Side-chain swaps in a minibinder against a bacterial GIY-YIG nuclease family protein

The surface this binder covers is mostly one helix of the target, a bacterial GIY-YIG nuclease family protein, along with a neighbouring strand and loop. Leucines and a valine form a nonpolar centre, bordered by acidic side chains and an arginine. The binder, 63 residues long, lays two helices across it. All structures and effects on binding described here are predictions, and nothing has been measured.

Target: MSSSTPARTRAEQKRQYREQPRQAGIYLIRNTVSGKLLLGSSMNLHGPLNRHRFMLSIGAHPNRALQDDWRRLGPDAFEFTVAEVVTPQDEEAGPHEDELWLLEQVWIERTSPFGERGYNLHPRIRDA

Starting binder: SMAFLKWLRGVASRMIKRYRRALREVSEGDEEGEANIREILEYLEELSKIVEEELKKMEEEAQ

A model of the two together, with the target as the first chain:
Amino acid sequence: MSSSTPARTRAEQKRQYREQPRQAGIYLIRNTVSGKLLLGSSMNLHGPLNRHRFMLSIGAHPNRALQDDWRRLGPDAFEFTVAEVVTPQDEEAGPHEDELWLLEQVWIERTSPFGERGYNLHPRIRDA
Amino acid sequence: SMAFLKWLRGVASRMIKRYRRALREVSEGDEEGEANIREILEYLEELSKIVEEELKKMEEEAQ
């Protein structure tokens, strides 16, 4: 039988909740009317998904085509999904950034999220 | 460049190992997950072959 852990304080519970494991991976924002995609990657998927949704909701998203479609069609026309999570199965120390970069290239090749198929632009705003 | 290809070979090799393990561990009945893992593996394995061939050519040219 496993031993019980003493009850944690409210402060400790909030700290644990805020320190949940970060998930690296690929995300998609899909316009369900047109089929257009915005594809991105992040070492912490919660961040960009929340930021995209917030910026679109206040009308300040830097992607003009996406913002225009959001305004015209409304939020219910768009699906926000995690397409893939990069989760280390081993406890090997090492940056997952190079693996995320390659995975993003694979997904770009699979989905071609440019032009009529999507909202991705040639890389101008990406990390430098 | 040879340095970039050697780096890419290493990254691809690590990812192939990880996705092969994930394929063995995918939940029974998760058809979407299994299909996704297999497709990514095919991309990575093909990429790894191309990188190896290019590195061999560059090594021969350096001789």
């Amino acid at each position: 039988m496993s031993s019980s852990t003493p009850a944690r304080t409210r402060a400790e519970q909030k700290r644990q909740y805020r320190e949940q494991p970060r998930q690296a991976g690929i995300y998609l924002i899909r316009n369900t009317v047109s089929g257009k995609l915005l594809l991105g990657s992040s070492m912490n998927l919660h961040g960009p998904l929340n930021r995209h949704r917030f910026m679109l909701s206040i009308g300040a998203h830097p992607n003009r085509a996406l913002q225009d479609d959001w305004r015209r069609l409304g939020p219910d026309a768009f699906e926000f999904t995690v397409a893939e999570v990069v989760t280390p199965q081993d406890e090997e120390a090492g940056p997952h950034e190079d693996e995320l970069w390659l995975l993003e290239q694979v997904w770009i090749e699979r989905t071609s999220p440019f032009g009529e198929r999507g909202y991705n632009l040639h890389p101008r705003i990406r990390d430098a | 460049s040879m340095a970039f290809l050697k780096w890419l070979r290493g990254v691809a090799s690590r990812m192939i190992k990880r996705y092969r393990r994930a394929l063995r561990e995918v939940s029974e009945g998760d058809e979407e997950g299994e299909a996704n893992i297999r497709e990514i593996l095919e991309y990575l394995e093909e990429l790894s072959k191309i990188v190896e061939e290019e590195l061999k050519k560059m090594e021969e040219e350096a001789q």

At the start, binder helix 1 runs past target D98, E99, W101 and L102, while helix 2 covers target L102, L103, V106 and R110. Each step makes one swap in the template, meaning the best design so far.

1. M15V, in helix 1, is superior by the score and becomes the template. Methionine rests against target E99, L102 and L103, whereas valine keeps only E99. Binder L8 also eases off target L102, but binder R18, Y19 and L44 pick up target V86, L103 and V106, respectively. The shorter side chain may let its neighbours settle closer.

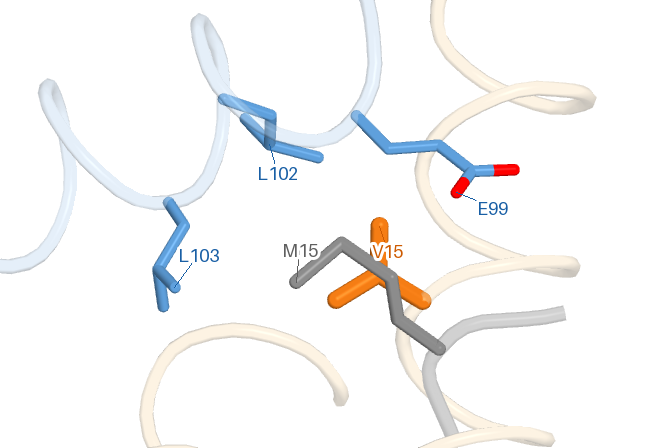
M15V beside target E99, L102 and L103, with the old side chain gray, the new one orange and target residues blue. Only one of the repeated predictions is pictured each time, with dashes for its possible hydrogen bonds; the text counts only contacts that most of the models share.

2. I40T, in helix 2, is inferior by the score. Threonine trades isoleucine's packing against target L103 for a hydrogen bond to target R110. Binder V15 now reaches L103, but R18 loses target V86 and N36 loses its bond to target E84. A polar group seems a poor substitute at this nonpolar spot.

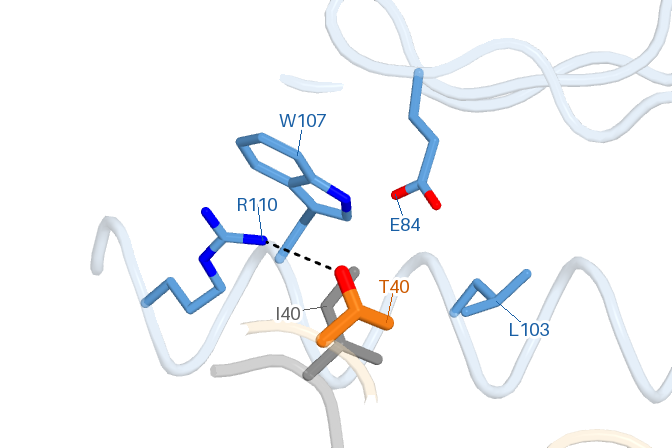
I40T with target E84, L103, W107 and R110.

3. R18D, in helix 1, is far inferior by the score. Arginine lies against target V86 and forms a salt bridge with target E99; the aspartate variant cannot be placed reliably. A short, negative side chain probably gives up both interactions and is repelled by this acidic region.

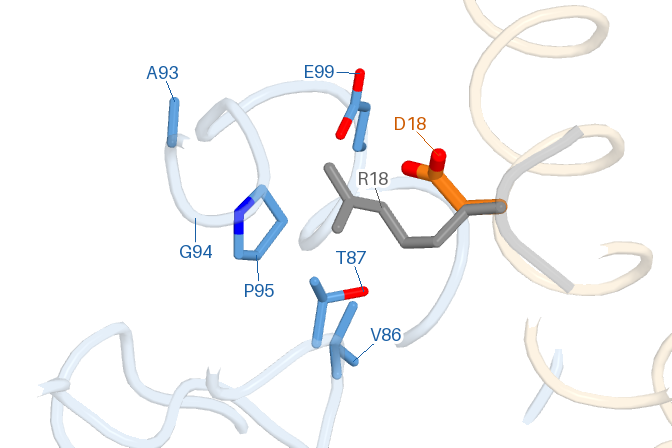
R18D laid onto the template's pose, near target V86, T87, P95 and E99.

4. With L44R, in helix 2, the design is inferior by a wide margin. Leucine covers target L102 and V106, and no dependable binding arrangement emerges with arginine. The likely cost is burying a charge against the target's nonpolar centre.

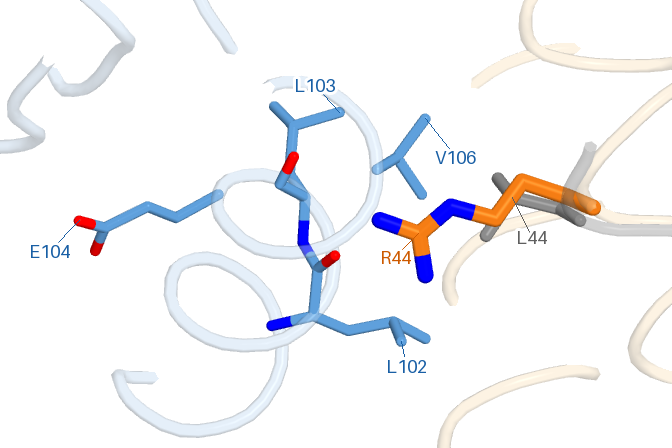
L44R overlaid on the template's pose, with target L102, L103, E104 and V106.

5. By the score, N36K in helix 2 is inferior. Asparagine hydrogen-bonds to both target E84 and R110. Lysine makes a salt bridge with E84 and a hydrogen bond to the backbone of target A83, but lets go of R110. An amide both donates and accepts hydrogen bonds, which may suit a place between opposite charges better.

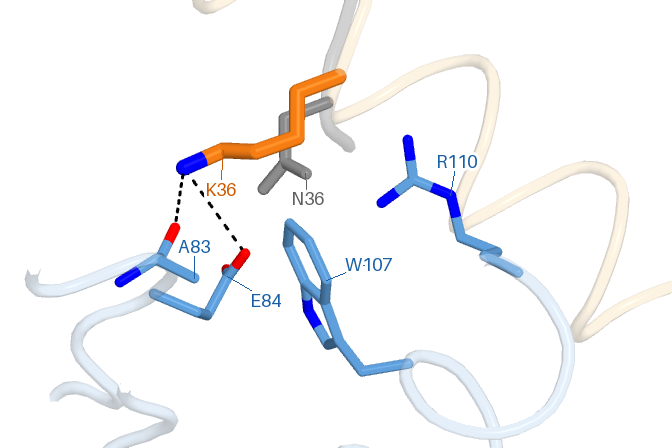
N36K among target A83, E84, W107 and R110.

6. R18M is about level by the score, so the template keeps arginine. Methionine only grazes target V86 and E99, and the salt bridge is gone. Set beside the aspartate result, this suggests that a long, flexible side chain can serve here without a positive charge.

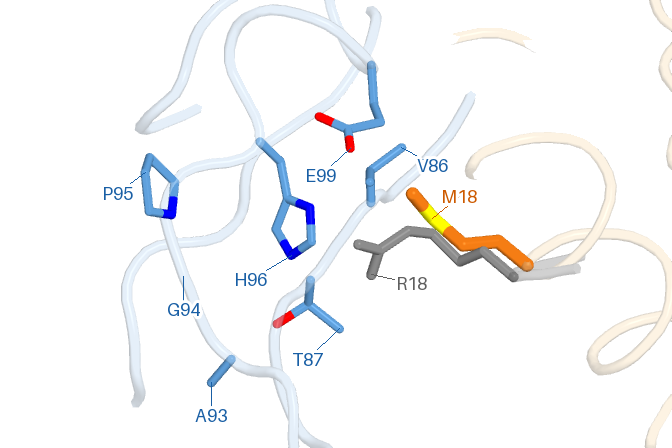
R18M near target V86, T87, P95 and E99.

7. Y43Q, in helix 2, proves inferior to the template. Tyrosine spreads over target V106, E109 and R110, while glutamine misses E109. Binder V15 and I40 gain contacts with target L103 and W107, respectively, but these apparently do not make up for the broad aromatic ring.

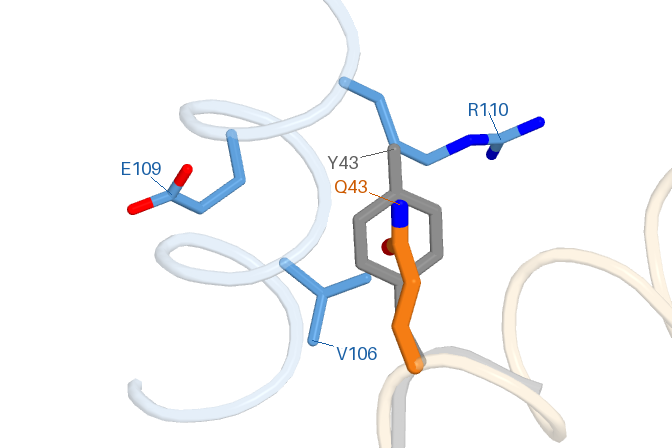
Y43Q with target V106, E109 and R110.

8. A12R, in helix 1, is much inferior by the score. Alanine hardly reaches target L102, whereas arginine presses against it. Binder V15 also gains L102 and F4 gains target W101, while binder L47 loses L102. Contact is added, so the trouble may lie in putting a bulky, charged group beside a leucine.

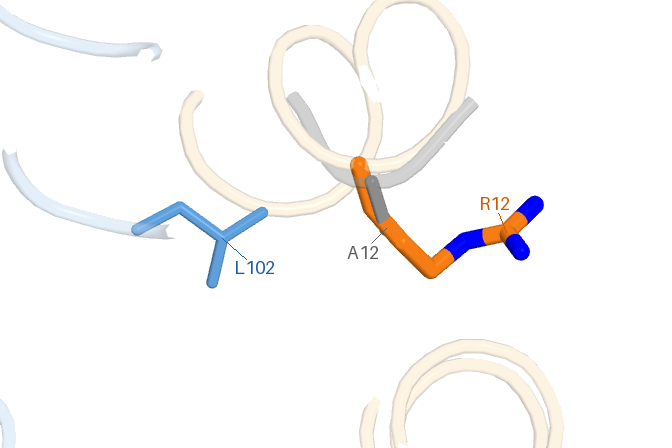
A12R beside target L102.

9. The swap I40Y gives a far inferior design by the score. Isoleucine fits against target L103, but with tyrosine the binder's placement becomes uncertain. The ring is plausibly too large; together with the threonine result, this points to a site for a medium-sized nonpolar residue.

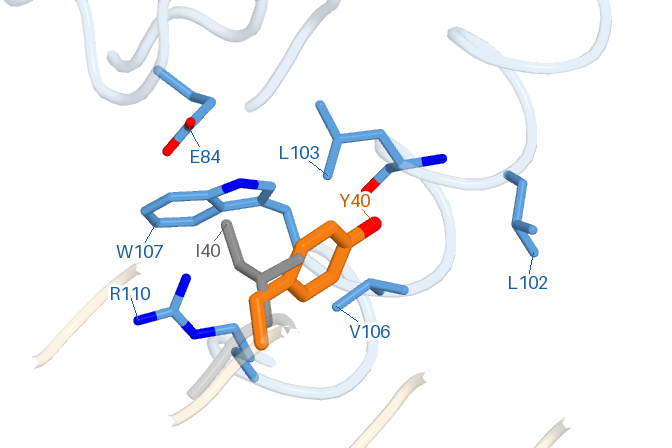
I40Y laid onto the template's pose, among target E84, L103, V106, W107 and R110.

10. L8D, in helix 1, is greatly inferior by the score. Leucine only skims target W101 and L102, yet the aspartate variant has no reliable pose, so lost contacts explain little. The charge may be unwelcome near those nonpolar residues, or leucine may help hold the binder's own helices together.

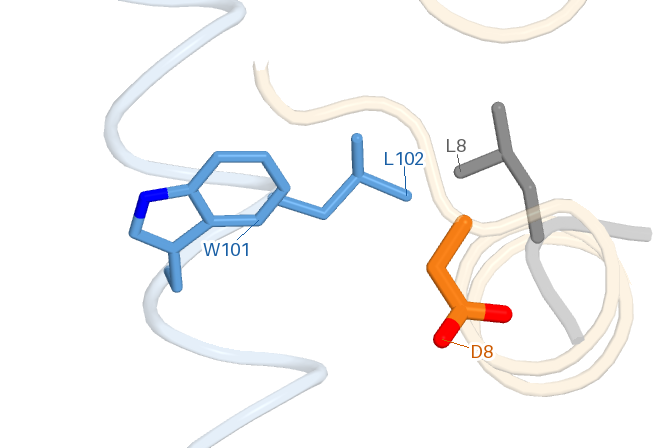
L8D near target W101 and L102.

11. A12S is inferior by the score. Serine, like alanine, just brushes target L102, and binder L47 loses its contact with that leucine, as it does with A12R. Alanine's small size, nonpolar character and liking for helices could explain its advantage over both replacements.

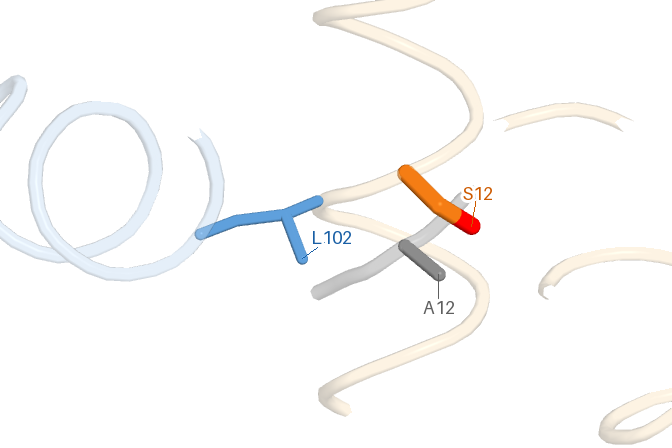
A12S beside target L102.

12. With E39L, in helix 2, the design is superior by the score, and the template now carries V15 and L39. Glutamate lies against target R110 and forms a salt bridge with it; leucine scarcely meets it. Binder L47 loses target L102, but R18 gains a backbone hydrogen bond with target Q89 and a salt bridge with target E92. The benefit may be indirect, through a shift toward that target loop.

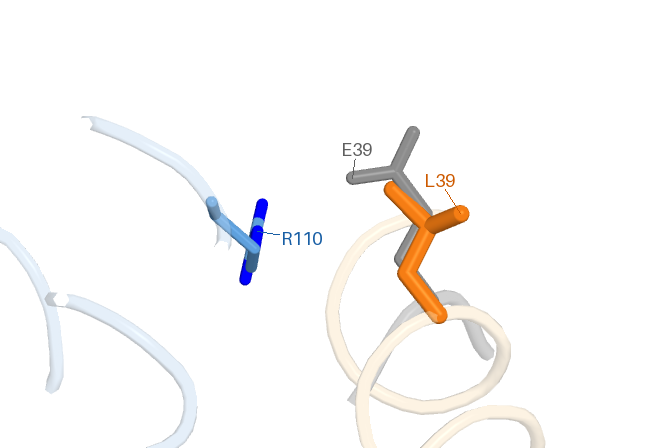
E39L beside target R110.

13. L39D is inferior to the new template by the score. Aspartate restores a salt bridge to target R110, while binder R18 loses both its backbone hydrogen bond and its packing with target Q89. Both acidic residues now trail leucine, suggesting that pairing with R110 from here brings no net benefit.

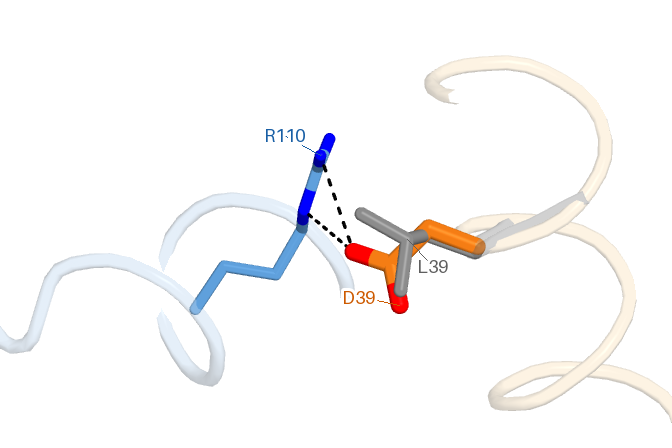
L39D beside target R110.

14. By the score, L39A is inferior. Neither side chain makes much contact with target R110, but with alanine, binder R18 no longer rests on target Q89. Removing the negative charge is apparently not enough, and some nonpolar bulk seems to matter.

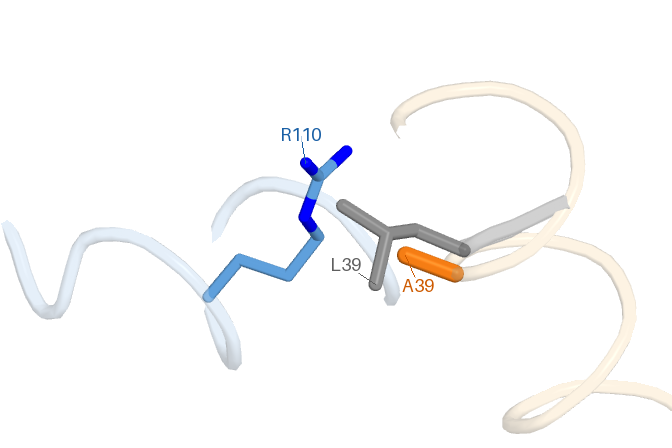
L39A beside target R110.

15. L39M roughly ties by the score, and leucine stays. Methionine reaches target V106, W107 and R110, much more than leucine does. Binder N36 gains contact with W107 and I40 with target E84, but N36 loses its hydrogen bond to E84. These gains and losses may offset each other.

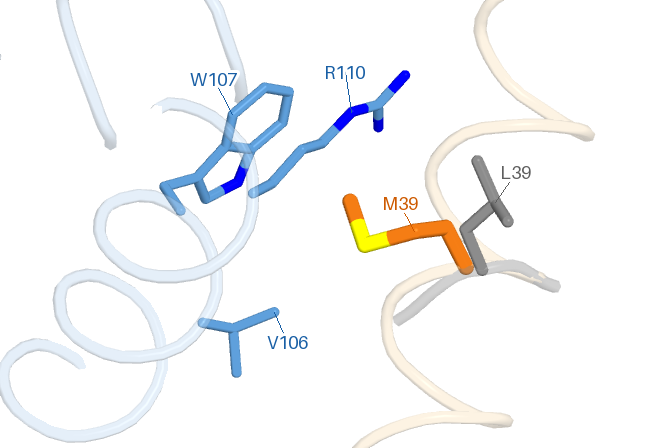
L39M with target V106, W107 and R110.

16. R18V is far inferior by the score. In this template, arginine lies along target V86, Q89 and P95, hydrogen-bonds to the T87 backbone, has a backbone hydrogen bond with Q89, and pairs with E92 and E99. The valine variant finds no convincing placement. Its short, branched side chain presumably lacks the reach that arginine and methionine share.

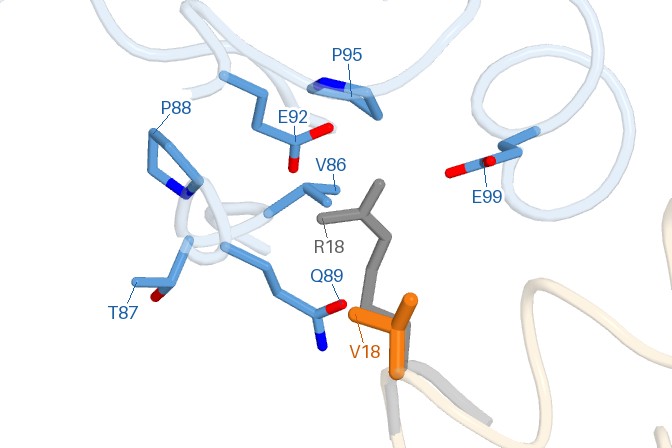
R18V overlaid on the template's pose, with target V86, T87, Q89, E92, P95 and E99.

17. A62M, at the end of helix 2, leaves the score essentially unchanged and is not kept. Neither residue makes lasting contact with the target, which probably explains the indifference.

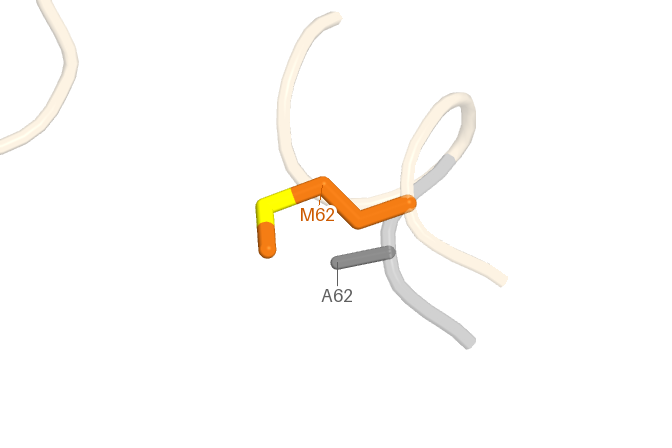
A62M, with no target residue close enough to draw.

The best design overall is the template from step 12, carrying M15V and E39L. It is far superior to the starting binder by the score, and its interface is predicted with confidence.

Final binder: SMAFLKWLRGVASRVIKRYRRALREVSEGDEEGEANIRLILEYLEELSKIVEEELKKMEEEAQ

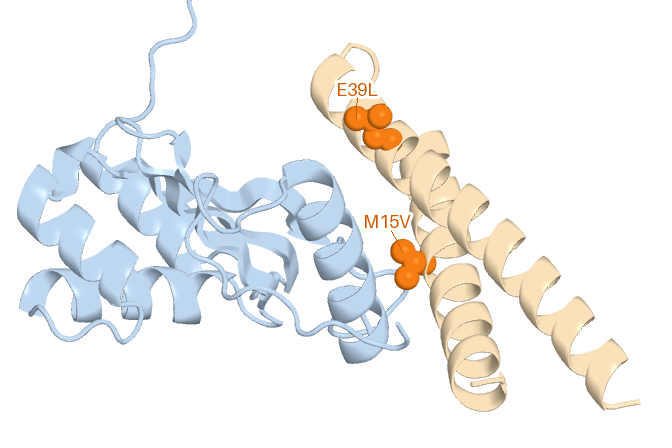
The whole final complex, with the target pale blue, the binder pale orange and the side chains changed by M15V and E39L as orange spheres.

The predictions favor a binder that covers target L102, L103 and V106 with well-fitted nonpolar side chains: isoleucine at binder position 40, leucine at 44 and tyrosine's ring at 43. Nearby, they prefer valine to methionine at 15, and keep alanine at 12 and leucine at 8. At the polar border, they favor binder N36 between target E84 and R110, and leucine or methionine at binder position 39. Position 18 appears to need length: arginine reaches the target's acidic loop, though methionine does about as well in the template where it is tried. Binder W7, V11, R14, Y19 and R21 also contribute to the modelled interface, but no swap tests them.

For predicted binding, the things to avoid are charges beside the nonpolar centre, short side chains at 18, polar or oversized ones at 40, and acidic or very small ones at 39, even where an acid offers a salt bridge.